Researcher: A phenylalanine sits among the glutamines and alanines of a helix near the end of our target, probable prefoldin subunit 6 from Rhabditomorpha. A 65-residue minibinder is modelled against that site.

The target is: MADMAKFEEEVNKLRTLEKDREKYFTSRQEMEMRLTESKNVKAELDLMESDSKVYKLIGAVLVRQDLEEARSTVEKRLEFIDSETKRVEASISDISKKCTEQRDKVMNMQKSFQMMAQAAAQAQKK

The starting binder is: SSAKKAYKKRLGKKLLRLIPARKKAFKAYLDAVAAGKPLKVSSRHFDEPVKLFRMMYRTVQMLAE

This is the structural model for those sequences.
Amino acid sequence: MADMAKFEEEVNKLRTLEKDREKYFTSRQEMEMRLTESKNVKAELDLMESDSKVYKLIGAVLVRQDLEEARSTVEKRLEFIDSETKRVEASISDISKKCTEQRDKVMNMQKSFQMMAQAAAQAQKK
Amino acid sequence: SSAKKAYKKRLGKKLLRLIPARKKAFKAYLDAVAAGKPLKVSSRHFDEPVKLFRMMYRTVQMLAE
Repeated sequence: MADMAKFEEEVNKLRTLEKDREKYFTSRQEMEMRLTESKNVKAELDLMESDSKVYKLIGAVLVRQDLEEARSTVEKRLEFIDSETKRVEASISDISKKCTEQRDKVMNMQKSFQMMAQAAAQAQKK
Repeated sequence: SSAKKAYKKRLGKKLLRLIPARKKAFKAYLDAVAAGKPLKVSSRHFDEPVKLFRMMYRTVQMLAE
């Protein structure tokens, strides 16, 4: 008969992979939130005229900020978020492939046992 | 003995109930995977056929005794 200890080991490997994948999903969600926030800031800065006053919160104090410096900062932030999002998406793709492979392995371990169990049950019907 | 034969008949009946139950749970798992459902949903759909497999495995072992 199939080794139950080996089966449980492979199931545990799958659980670990799924847990790691969940961490990447959380990271992706965080990047989506930061993207939305930064896009909103960019949209506000895009509407401002060259003589508009912009303030940055440093601790509890509002400090006036140069408008073009604020625009440059937001653009650099958007570039960083884009790069990190691509990295997280690649990680999700890789671990999802590993999850699928491990699930298939676990399910294939059950196939021969399913047939043997059917035969054993039918032998007892008489 | 007559008692042992009756015992094994009860185990066989249990196994006959477990086999279609596991097949149904396994199909639900395959359907969830094919639908691309979130990881948590897929994990719960995976837990049921694994539980039923453990029960079937134990029952077959007891029949072999």

Modeller: Every structure here is computed, and every effect comes from comparing predicted interfaces, with nothing measured. Each step mutates the binder and ranks the variant against the parent, the best design so far.

Researcher: Step 1 is I19H with S43Y. Ile19, in the binder's first helix, rests on target Ala117 and Gln118. Ser43, in its second, hydrogen-bonds to target Glu18. Can this variant out-bind the parent?

Modeller: No, it is predicted to fall far short, and it finds no reliable placement. Histidine may be too polar for that spot, or tyrosine too bulky to replace serine.

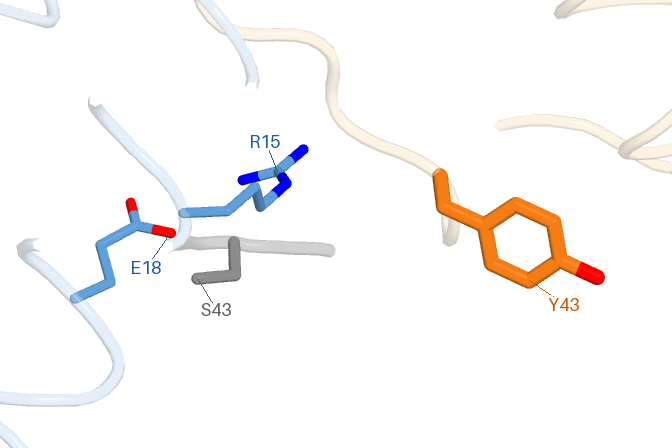
S43Y overlaid on the parent's pose, with the old side chain gray, the new one orange, and target Arg15 and Glu18 blue. These views use one predicted model apiece and draw its polar contacts as dashes; a bond that most other predictions lack is treated as absent in the text.

Researcher: Step 2 pairs F26H with D47G. Phe26 lies against target Met107, and Asp47 forms a salt bridge with target Arg15. Is binding lost?

Modeller: Yes, predicted binding declines sharply, leaving the pose uncertain. Glycine removes the charge and tends to loosen helices, a plausible cause, though His26 may contribute.

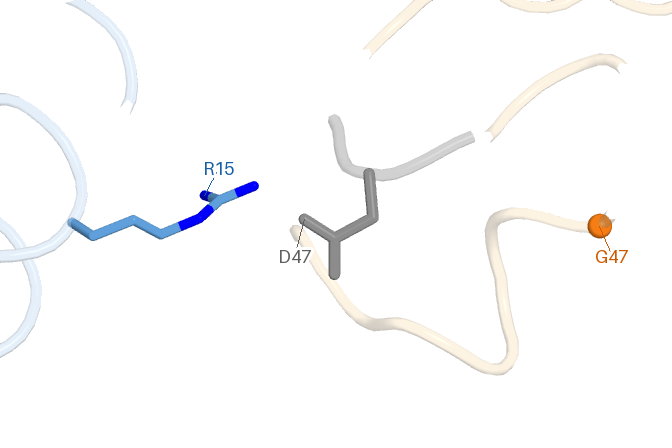
D47G overlaid on the parent's pose, beside target Arg15.

Researcher: Step 3 combines L15Y and F26V. Leu15 covers target Ala117 and Ala121, while Phe26 meets target Met107. Is binding better, or not?

Modeller: Not better. It is modelled as far worse, with no dependable pose. Alanines let a helix approach closely, so tyrosine may not fit, but the two mutations aren't separated.

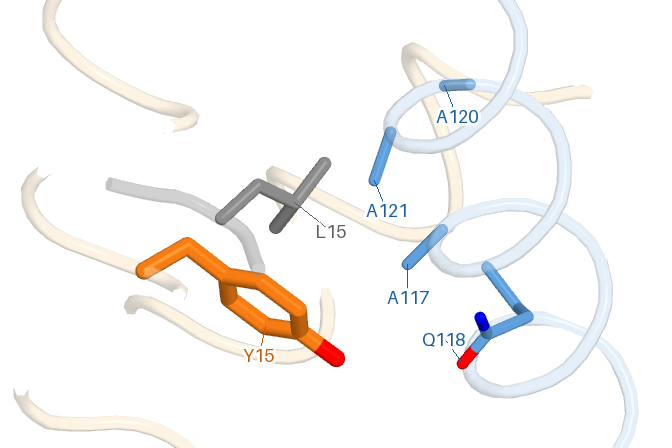
L15Y overlaid on the parent's pose, near target Ala117 and Ala121.

Researcher: Step 4 is I19T with L63I. Ile19 touches target Ala117 and Gln118, and Leu63, near the binder's end, touches target Gln124. What happens to binding?

Modeller: It likely drops a long way, and the contacts can't be trusted. Threonine keeps isoleucine's branching but is smaller and polar, so I suspect lost hydrophobic packing.

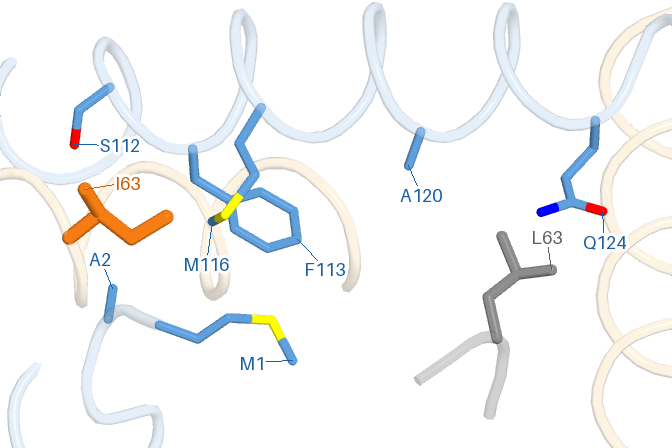
L63I overlaid on the parent's pose, with target residues including Ala120 and Gln124.

Researcher: Step 5 is I19L alone, at that same contact with target Ala117 and Gln118. Should it count as a gain-of-binding variant?

Modeller: No, it is predicted to lose binding, and its placement is unclear. Leucine is about as large and hydrophobic as isoleucine, which suggests that shape matters here.

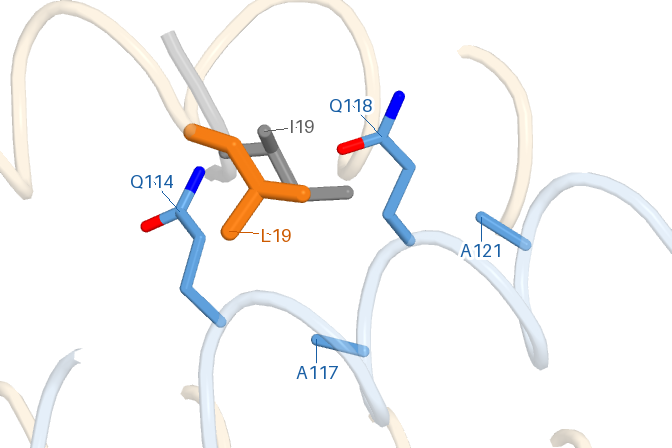
I19L beside target Gln114, Ala117, Gln118 and Ala121.

Researcher: Step 6 brings S43D and R54Y. Ser43 hydrogen-bonds to target Glu18, and Arg54 pairs with target Glu8. How does affinity change?

Modeller: It is expected to fall steeply, and no convincing pose emerges. Asp43 would face a like charge, while Tyr54 cannot make the salt bridge. Either could be responsible.

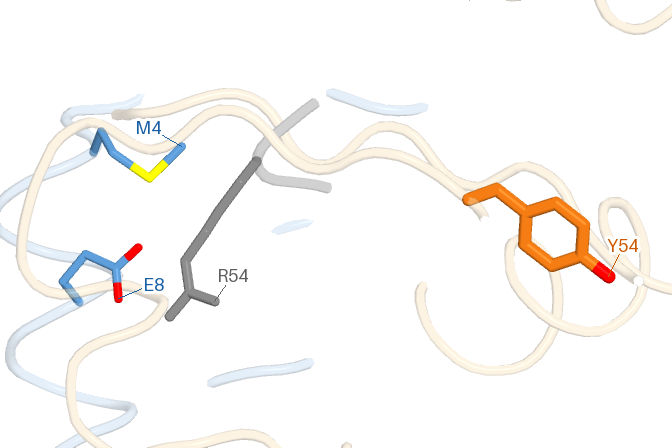
R54Y overlaid on the parent's pose, near target Met4 and Glu8.

Researcher: Step 7 is F26S with L30E, both in the first helix. Phe26 leans on target Met107, while Leu30 has no consistent partner. Can this one out-bind the parent?

Modeller: Yes, by a wide predicted margin, and it becomes the parent. Ser26 only grazes target Met107, and Glu30 forms a salt bridge with target Lys111. Removing the ring may let the helix settle, or the acid may suit its basic neighbour. Neither mutation can take sole credit.

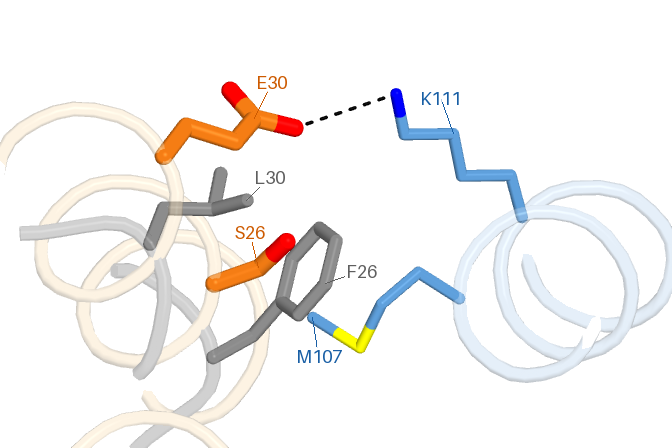
F26S and L30E with target Met107 and Lys111.

Researcher: Step 8 is L16E. Leu16 lies along target Ala121 and Lys125. Does that cost binding?

Modeller: No, predicted binding is preserved, and the parent stays. Glu16 pairs with target Lys125, and binder Leu15 picks up target Ala120. The charge pair may simply offset the lost packing.

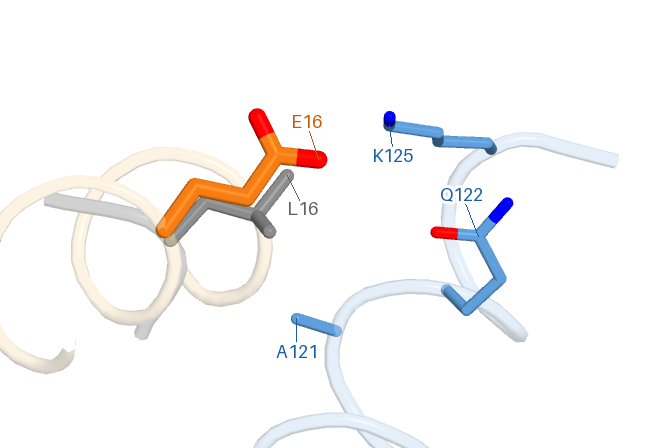
L16E with target Ala121, Gln122 and Lys125.

Researcher: Step 9 joins L16M and V50Q. Leu16 contacts target Ala121 and Lys125, and Val50, in the second helix, meets target Phe7. Is binding any better?

Modeller: Not better; the prediction is about unchanged, so neither is kept. Met16 retains target Ala121, while Gln50 touches target Val11 and hydrogen-bonds to target Gln110. Elsewhere in the binder, Tyr29 gains hydrogen bonds, Glu30 loses its salt bridge and Phe46 loses some packing. These exchanges may cancel.

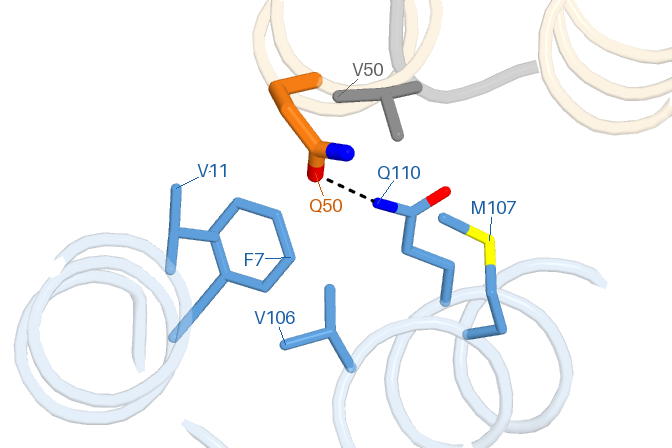
V50Q with target residues including Phe7, Val11 and Gln110.

Researcher: Step 10 is M56I. In this parent, Met56 just brushes target Phe113 and Ala117. What happens to binding?

Modeller: It likely stays put, so the parent stands. Ile56 sits against target Phe113, and binder Tyr29 gains hydrogen bonds, but binder Leu15, Glu30 and Leu39 give up contacts. Either hydrophobic side chain seems adequate.

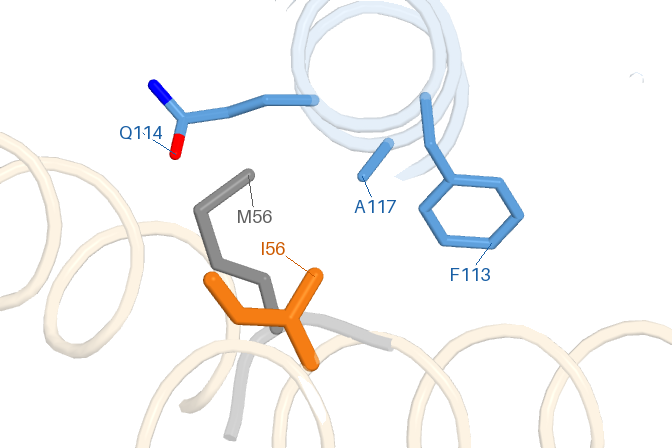
M56I with target Phe113, Gln114 and Ala117.

Researcher: Step 11 is Y57I. Tyr57 nestles against target Met4 and Phe113 and hydrogen-bonds to that methionine's backbone. Is this a gain-of-binding variant?

Modeller: No, it loses binding in the prediction. Ile57 still touches both residues, but the hydrogen bond is gone. The hydroxyl, the broad ring or both probably contribute.

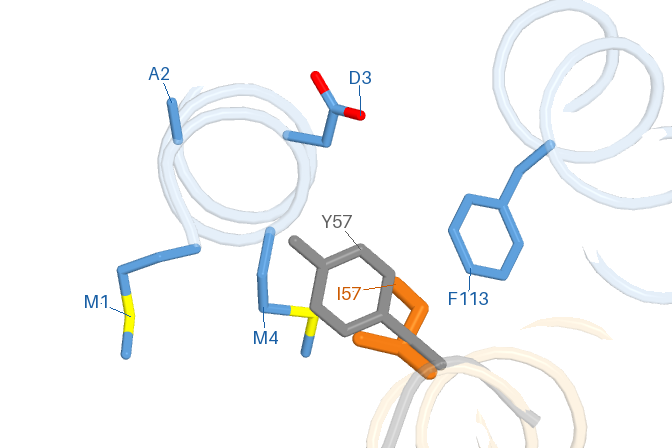
Y57I with target Met1 through Met4 and Phe113.

Researcher: Step 12 combines K9R and F53E. Lys9 scarcely reaches target Gln124, while Phe53 sits among target Met4, Phe7, Gln110 and Phe113. What does the pair do to affinity?

Modeller: It probably lowers it greatly, and the modelled binder takes a different pose. Arg9 contacts target Ala123 and hydrogen-bonds to its backbone. Glu53 meets target Val11 and pairs with target Arg15. A charge likely suits the ring's largely hydrophobic pocket poorly, though Arg9's share is unknown. New polar contacts need not mean a better interface.

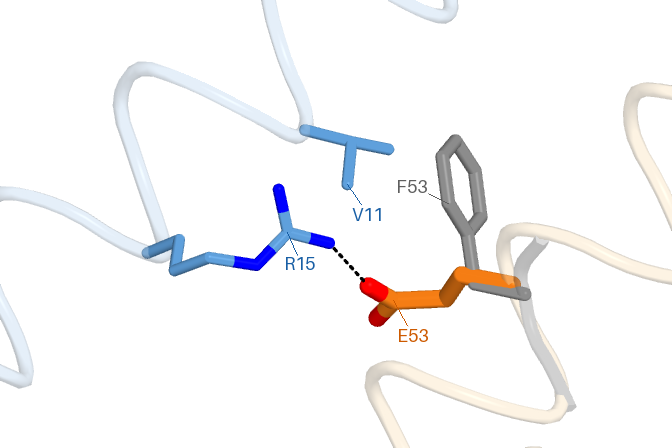
F53E with target Val11 and Arg15, the parent overlaid on the variant's pose.

Researcher: Step 13 is F46L with L63I. Phe46, in the second helix, touches target Leu14, Arg103, Val106 and Met107, and Leu63 touches target Gln124. Can the variant out-bind the parent?

Modeller: Yes, it is predicted to, and both mutations carry forward. Leu46 lies against target Leu14 and Arg15, and Ile63 keeps target Gln124. Binder Tyr29 gains hydrogen bonds to target Glu18 and Arg103, while binder Glu30 loses its salt bridge. The smaller leucine may let the helices seat better, but it isn't tested alone. Those tyrosine bonds also appear in tied variants, so they are an incomplete explanation.

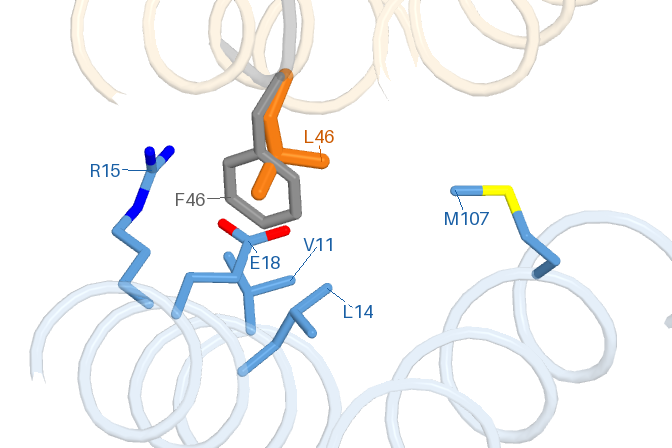
F46L near target Leu14, Arg15 and Met107, the parent overlaid on the variant's pose.

Researcher: Step 14 pairs G12A with R22Q in the first helix. Gly12 skims target Ala121 and Gln124, and Arg22 hydrogen-bonds to target Gln110 and Gln114. Is binding lost?

Modeller: No, it is computed to hold about level, and the parent remains. Ala12 makes fuller contact with both neighbours, and Gln22 bonds to the same glutamines. Position 22 seems to need hydrogen bonding more than charge.

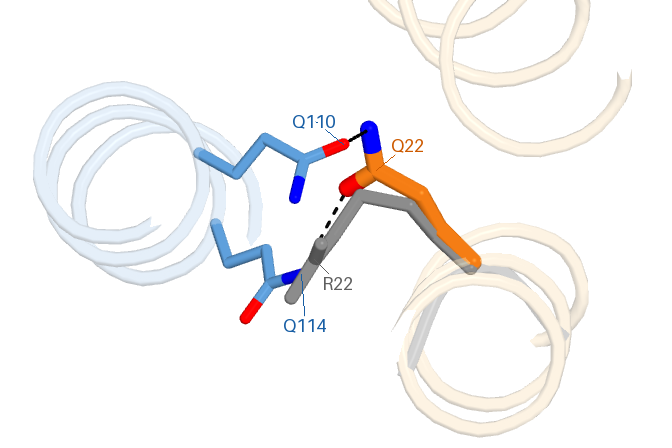
R22Q with target Gln110 and Gln114.

Researcher: Step 15 is P49A. Pro49, within the second helix, makes only glancing contact with target Gln110. Is binding better, or not?

Modeller: Better, yes, by prediction, making this the parent. Ala49 is just as peripheral. Binder Tyr29 adds packing against target Glu18, and binder Leu46 loses target Arg15, so contacts explain little. Proline disrupts helical hydrogen bonding, and alanine probably gives a more regular helix.

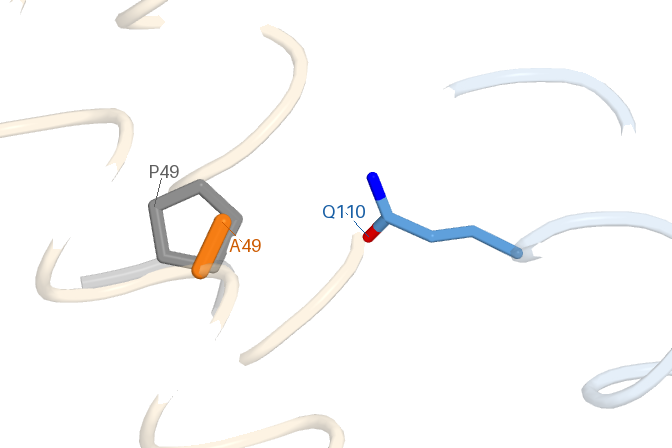
P49A beside target Gln110.

Researcher: Step 16 is L46D with F53R. Leu46 now lightly touches target Val11, Leu14, Arg15 and Glu18. Phe53 still sits among target Met4, Phe7, Gln110 and Phe113. What happens to binding?

Modeller: It likely plunges, with no trustworthy pose. Both mutations put charges beside hydrophobic groups. Variants with either charge at position 53 fare badly, which suggests a need for hydrophobic bulk, although each carries a second mutation.

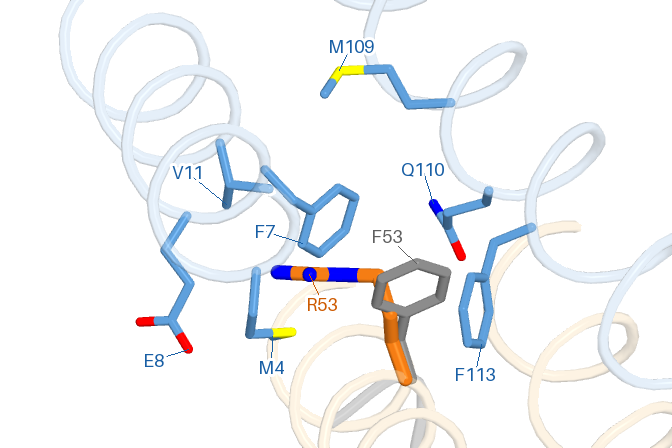
F53R overlaid on the parent's pose, with target residues including Met4, Phe7 and Phe113.

Researcher: Which design ranks highest overall?

Modeller: The step 15 variant, carrying F26S, L30E, F46L, P49A and L63I. It ranks far above the start and has a confidently predicted interface.

Its sequence is: SSAKKAYKKRLGKKLLRLIPARKKASKAYEDAVAAGKPLKVSSRHLDEAVKLFRMMYRTVQMIAE

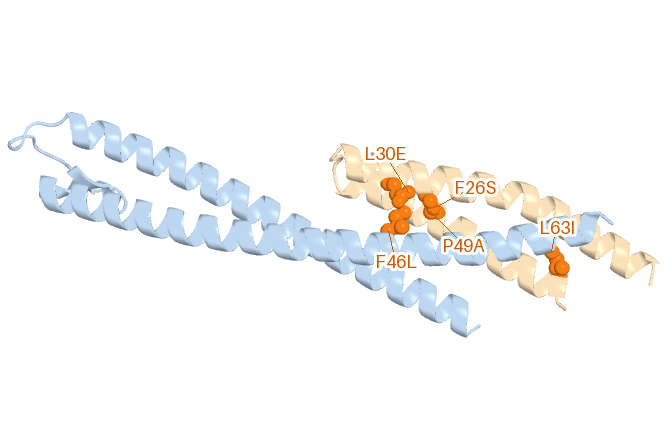
The final complex, with the target pale blue, the binder pale orange, and side chains that differ from the start as orange spheres.

Researcher: So what does this target want from a binder?

Modeller: The predictions favor a hydrophobic centre, with binder Phe53 and Tyr57 against target Met4 and Phe113. Along the target's alanine-rich stretch, they favor binder Leu15 and especially Ile19, where even leucine falls short. Around that centre, binder Asp47 and Arg54 pair with target Arg15 and Glu8, and a hydrogen-bonding side chain at position 22 meets target Gln110 and Gln114.

They also favor a small Ser26 together with Glu30, Leu46 together with Ile63, and helix-friendly Ala49. Binder positions 12, 16, 50 and 56 tolerate the replacements tried. The predictions argue against proline at 49 and isoleucine at 57. From paired mutations, and so less certainly, they also argue against charge at 53, polar residues at 19, tyrosine at 15, acid or bulk at 43, and removing the salt bridges at 47 and 54.